Side-chain replacements in a minibinder against an Oceanospirillales monooxygenase

The site on this antibiotic biosynthesis monooxygenase from Oceanospirillales poses a mixed chemical problem: a binder must meet the backbone of a strand edge and the adjoining nonpolar side chains while negotiating charges of both signs. All structures here are computed, and every effect on binding is a prediction drawn from them rather than a measurement.

Target sequence: MYVVIFTANIKELDQHYISLADTLRQRAIEIYGCTEFISTSQSKREVALSYWPSLESIKRWKADELHLEAQELGKLSWYRGYRVQVCEVLHSYSD

Starting binder, 75 residues: SVELLKEATFRVYVRSAAALDRAVWDLVLEFFENAKREAGDEGAPYAATADVTLVSEDDDGATFEIRLRASKTRQ

This is the structural model for those sequences.
């Protein structure tokens, strides 16, 4: 199990960004095997977490044509700086 | 505790968000896989981090700095 952690300081947030993010979340879960996708933002800071069964599933997701097209439309103007982390998950549990 | 295995810094000039995304993901996944292979430590969790910072912009594109780190948790 792997988690991808995205954190960003957002330059500007608009309706186009919100629409794209939701569409991409749905595709990750429904097509690419993402088991959980959580995102939140406050002020100009965004955090998104996604959980994946394998690195291969992450690679397939990043190569998705709609995902690549959305990145082109996402514009550099959305982010001034961001961090991506890929982490192995040894143990997890829930109530 | 967390053990730092390797780090590197790159600068890239890109003309689109997709080009930046491809560069970052290629680097972070390669960094993760290489660190895991070189360390050879099964059962330890690995992590790779890319810090992406805007350095400068012009009319056509932007330069970003990508700082990469690979680590594992020691017990």

The binder lays its helix across the site and pairs its second strand with target residues Arg80 to Glu88. Each variant is compared with the template, the best design up to that point. Replaced residues always belong to the binder.

When p.Ala18Lys/p.Phe64Tyr is introduced, predicted binding is essentially unchanged. Helix residue 18 stays against target Gln71 and Glu72 and adds a backbone hydrogen bond to Gln71. On the third strand, Tyr64 hydrogen-bonds to the backbone of target Leu76, which phenylalanine rested against. The new bonds may only offset the water they displace, and the template stands.

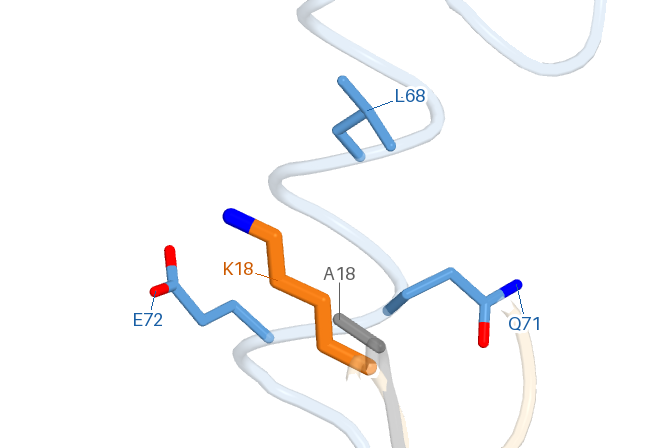
p.Ala18Lys beside target Leu68, Gln71 and Glu72, with the old side chain gray, the new one orange and target residues blue. Here and below, any dashes link polar atoms that lie close in one sampled model; only those that persist from model to model count as bonds in the text.

The pair p.Leu29Ile/p.Thr49Met is predicted to be highly unfavorable for binding. Helix residue 29 trades target Val86 for Ile58, keeping Lys59. On the pairing strand, methionine still meets target Arg83 and Gln85 but lacks threonine's hydrogen bond to Gln85, and binder Asp51 fits less closely against Arg83. Either replacement could be responsible.

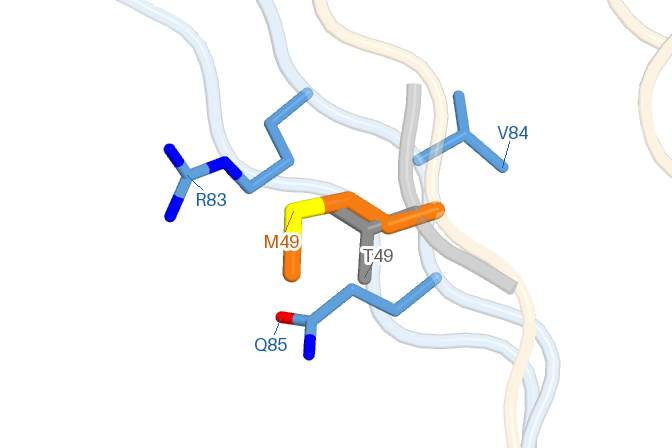
p.Thr49Met with target Arg83, Val84 and Gln85.

In the p.Trp25Met/p.Val28Met variant, modelled recognition of the target is far poorer. From the helix, Trp25 spans target Val4, Ile58, Lys62, Val84 and Val86, whereas methionine reaches only Lys62. Met28 extends from Val86 to Val84 and Gln85, but apparently cannot make up for the missing ring. Binder Glu33 also loses its salt bridge to target Lys59.

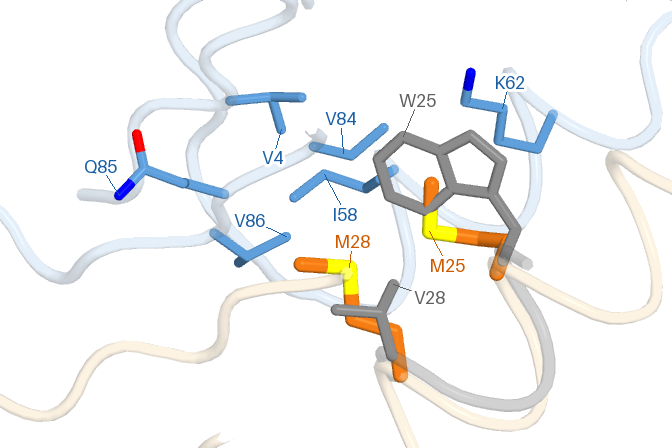
p.Trp25Met/p.Val28Met with target Val4, Ile58, Lys62, Val84, Gln85 and Val86.

The p.Ser16Arg/p.Ala18Tyr variant is expected to bind much less strongly. In the template, loop residue Ser16 hydrogen-bonds to target Glu72, and Ala18 lies against Gln71 and Glu72. The variant cannot be placed reliably on the target, so its contacts offer no explanation.

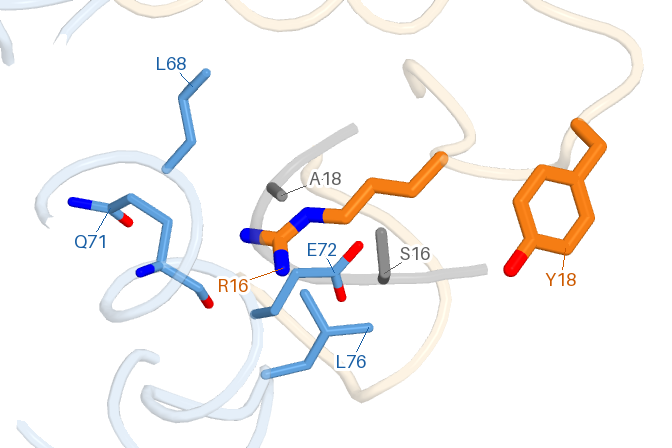
p.Ser16Arg/p.Ala18Tyr laid onto the earlier design's pose, near target Leu68, Gln71, Glu72 and Leu76.

Applied to the template, p.Pro45Ala favors predicted binding. Proline, on the pairing strand, only grazes target Glu88; alanine settles against Leu90, and binder Val14 gains contact with target Leu76. Removing proline's ring frees the backbone and plausibly lets the strand seat better. This variant becomes the template.

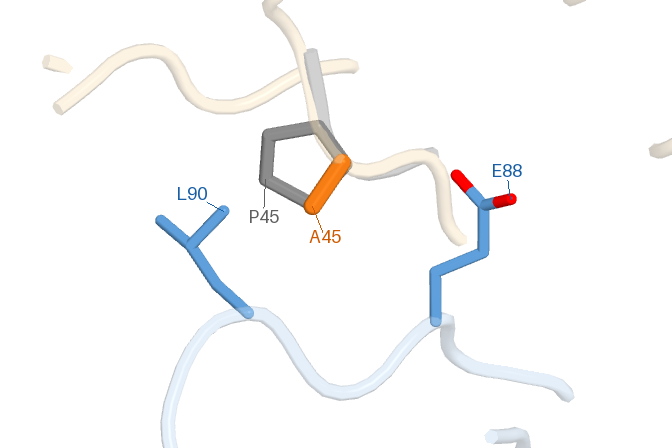
p.Pro45Ala with target Glu88 and Leu90.

The pair p.Leu29Phe/p.Ala47Ser is predicted to strengthen binding. Leu29 now meets only target Lys59, while phenylalanine also covers Leu55 and Ile58. Strand residue 47 keeps its contact with target Cys87. Binder Asp21 and Arg22 reach target Leu66, Asp21 leaves Gln71 and approaches the like-charged Glu65, and binder Ala18 leaves Glu72. Broader nonpolar coverage is a likely contributor, although neither replacement is tested alone. Both are carried forward.

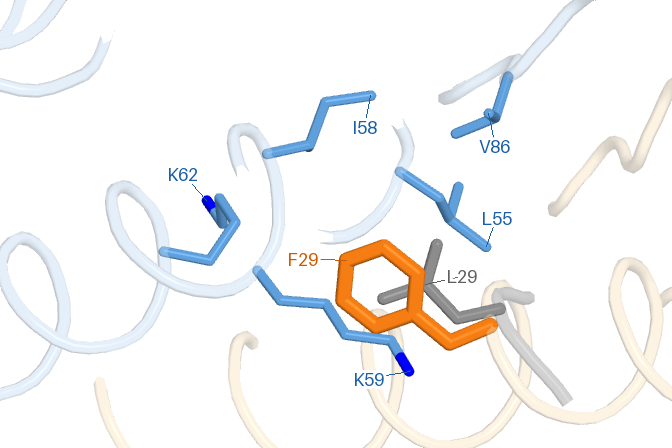
p.Leu29Phe with target Leu55, Ile58, Lys59, Lys62 and Val86.

With p.Val28Leu/p.Gly61Ala in the template, computed binding stays about the same. Leucine adds target Val84 to the Val86 contact, and loop residue 61 still only brushes target Leu76. The extra nonpolar contact brings no evident gain, and neither replacement is kept.

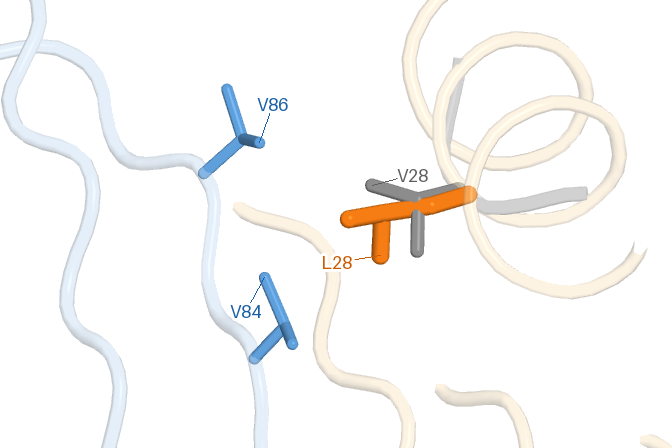
p.Val28Leu with target Val84 and Val86.

The combination p.Glu33Asp/p.Thr73Val is neutral for predicted binding and is not adopted. The shorter acid on the helix loses target Leu55 but preserves the salt bridge to Lys59, suggesting that charge matters more than reach here. On the third strand, valine meets target Leu90 as the similarly shaped threonine does.

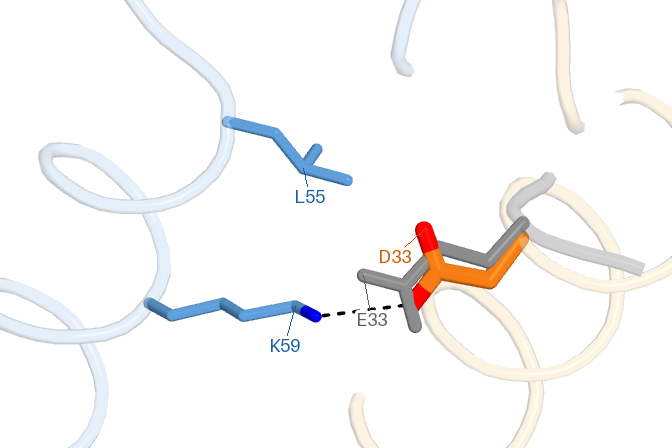
p.Glu33Asp with target Leu55 and Lys59.

In the p.Ala17Tyr/p.Ala18Tyr variant, modelled recognition is intact but no better. At the start of the helix, Tyr17 turns alanine's glancing contacts into fuller ones with target Glu69, Gly74, Lys75 and Tyr79, while residue 18 moves from Glu69 to Leu66 and Ala70. Tyr18 is therefore tolerated here, which casts suspicion on Arg16 in the earlier pair, although the template has since changed. The alanines remain.

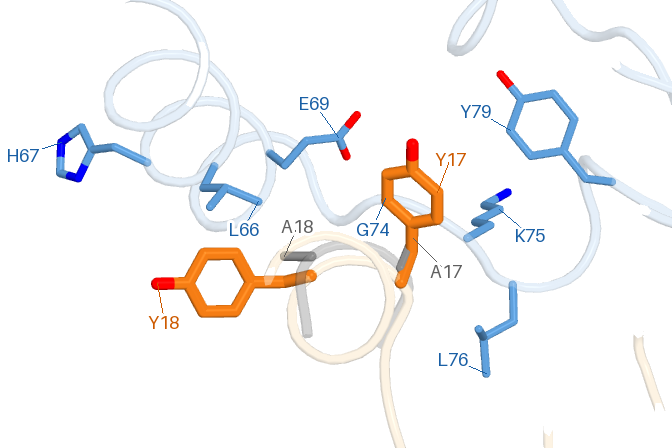
p.Ala17Tyr/p.Ala18Tyr with target Leu66, His67, Glu69, Gly74, Lys75, Leu76 and Tyr79.

The p.Phe32Leu/p.Ala48Phe variant is expected to bind less strongly. On the helix, leucine keeps target Leu55 and Val86 but gives up the ring's contacts with Tyr2 and Glu88. Strand residue 48 retains its backbone hydrogen bond to Val86. Binder Phe29 and Glu33 lose Leu55, and binder Arg69 moves away from the like-charged target Arg83. Reduced coverage at 32 or crowding at 48 could explain the decline.

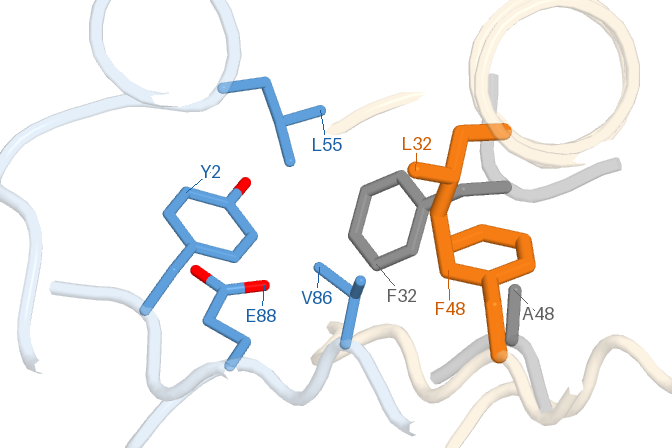
p.Phe32Leu/p.Ala48Phe with target Tyr2, Leu55, Val86 and Glu88.

Applied to the template, p.Ala48Val/p.Gly61Lys is neutral in the prediction and is set aside. Val48 maintains the backbone bond to target Val86, and Lys61 finds no lasting partner. Binder Lys36 gains a hydrogen bond to target Tyr2, while Phe29 and Glu33 again lose Leu55. That loss alone thus seems insufficient to explain the preceding decline.

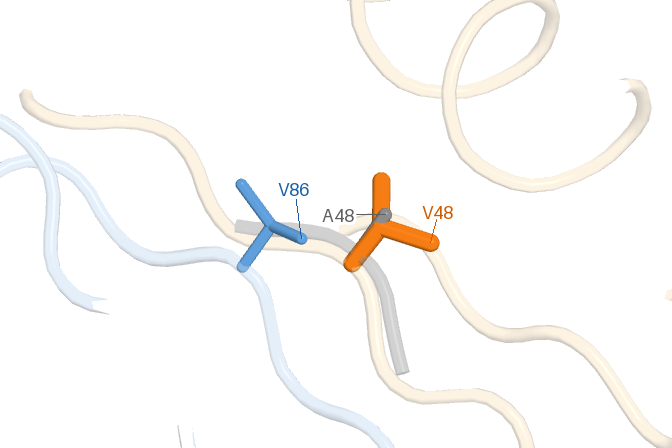
p.Ala48Val with target Val86.

The replacement p.Asn34Thr is predicted to leave binding unchanged. Neither side chain at this helix position engages the target consistently, which probably accounts for the indifference. Asn34 stays.

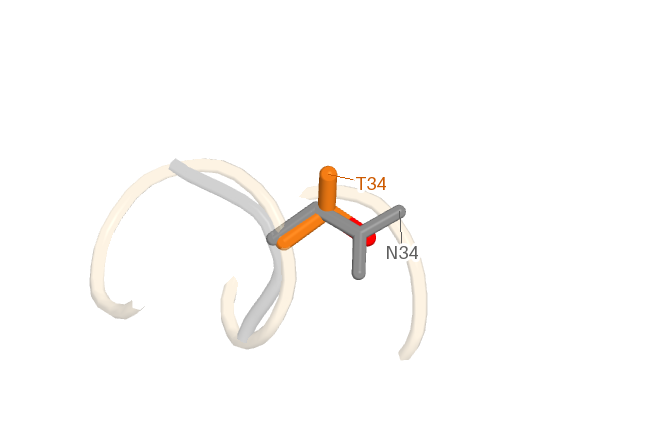
p.Asn34Thr, with no target residue close enough to be drawn.

When p.Phe29Glu/p.Thr73Trp is introduced, predicted binding is weakened. Glutamate only skims target Leu55 and Lys59 and abandons Ile58, while Trp73 loses threonine's contact with Leu90. The start of the helix shifts from target Leu66 toward Gln71 and Glu72. Despite the nearby lysine, an acid appears a poor substitute for the ring, though Trp73 may share the cost.

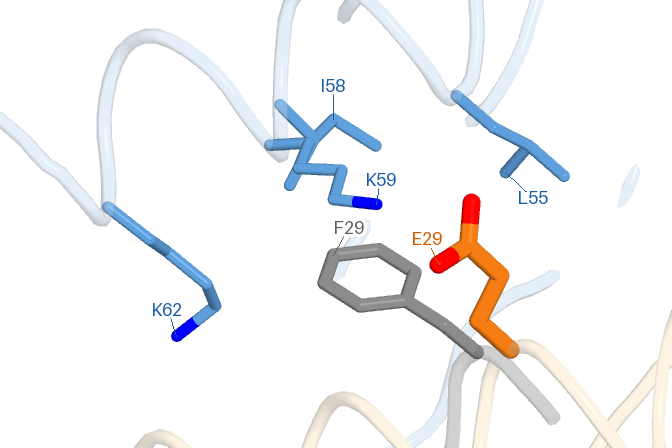
p.Phe29Glu with target Leu55, Ile58, Lys59 and Lys62.

The pair p.Trp25Asp/p.Asp51Glu is unfavorable for computed binding. Asp25 forms a salt bridge with target Lys62 but vacates Val4, Ile58, Val84 and Val86. Binder Asp21 loses Lys62 and Leu66, moves off Glu65 and hydrogen-bonds to target Tyr82. Since strand residue Glu51 preserves the salt bridge to target Arg83, the missing tryptophan is the likelier cause.

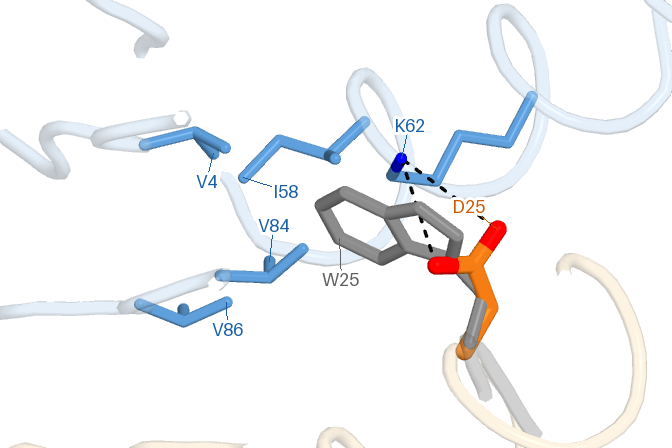
p.Trp25Asp with target Val4, Ile58, Lys62, Val84 and Val86.

In the p.Leu54Phe/p.Gln75Met variant, predicted recognition matches that of the template, which is retained. Strand residue 54 keeps its backbone bond to target Arg80 but loses its snug fit there. Loop residue 75, previously just within reach of target His91, rests against both Leu90 and His91. The loss and gain may cancel, or both may be minor.

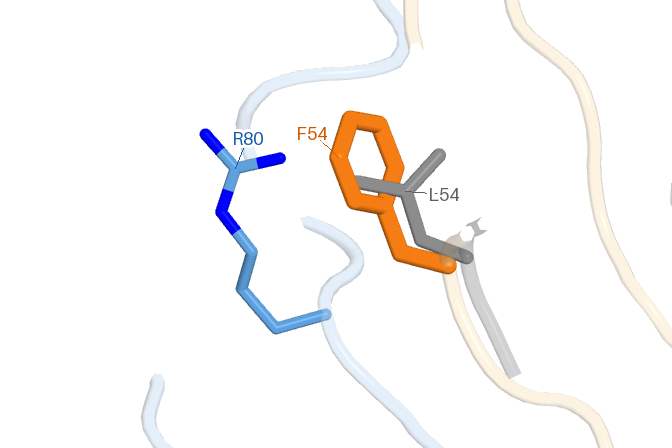
p.Leu54Phe with target Arg80.

The p.Gly61Ala variant is expected to bind about as strongly as the template. The added methyl group leaves the loop's contact with target Leu76 marginal. Together with the earlier results, this suggests that position 61 contributes little, and glycine is kept.

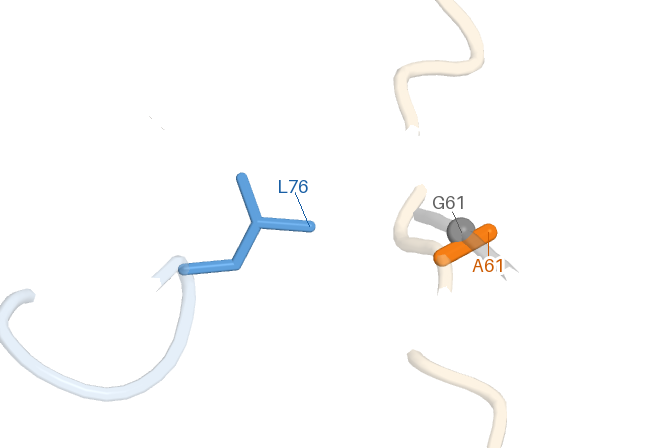
p.Gly61Ala with target Leu76.

Applied to the template, p.Asp21Asn/p.Phe31Ile favors predicted binding. On the helix, Asp21 forms a salt bridge with target Lys62 and contacts Leu66, but sits near the acidic Glu65 and Glu69. Asparagine gives up that arrangement and hydrogen-bonds to Glu69 and Tyr82. Relief of repulsion plausibly outweighs the lost bridge. Helix residue 31 has no persistent target contact in either form, although an indirect effect is not excluded. Both replacements are kept.

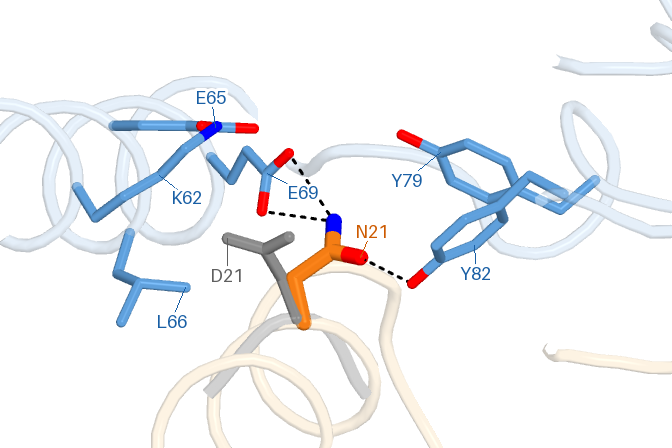
p.Asp21Asn with target Lys62, Glu65, Leu66, Glu69, Tyr79 and Tyr82.

The best design overall carries p.Asp21Asn/p.Leu29Phe/p.Phe31Ile/p.Pro45Ala/p.Ala47Ser. Its predicted binding is far better than that of the starting binder, and its interface is modelled with confidence.

Final binder: SVELLKEATFRVYVRSAAALNRAVWDLVFEIFENAKREAGDEGAAYSATADVTLVSEDDDGATFEIRLRASKTRQ

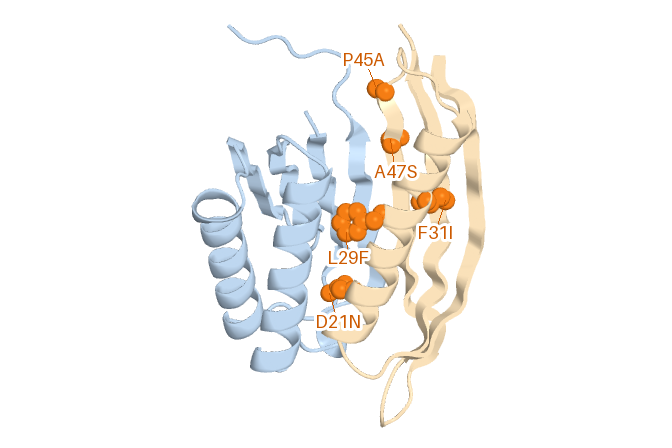
The whole final complex, with the target pale blue, the binder pale orange and side chains that differ from the start as orange spheres.

The predictions favor a binder that pairs with the target's strand and covers the adjacent nonpolar surface with aromatic rings. Binder residues 46, 48, 50, 52 and 54 supply the backbone hydrogen bonds, and alanine is preferred to proline at 45. On the helix, Trp25 covers target Val4, Val84 and Val86, Phe29 covers Leu55 and Ile58, and Phe32 reaches Tyr2, Leu55 and Val86. Around this core, the favored design has a neutral amide at binder position 21 near target Glu69, a hydroxyl at 49 for Gln85, acids at 33 and 51 for Lys59 and Arg83, and lysine at 36 for Glu88.

The predictions argue against smaller or acidic substitutes for the three rings and against an acid at 21. They also call for caution with arginine at 16, isoleucine at 29, methionine at 28 or 49, phenylalanine at 48 and tryptophan at 73. All these warnings rest on paired replacements, so individual effects remain inferences. Added bulk at 17, 18 and 61 brings no predicted benefit.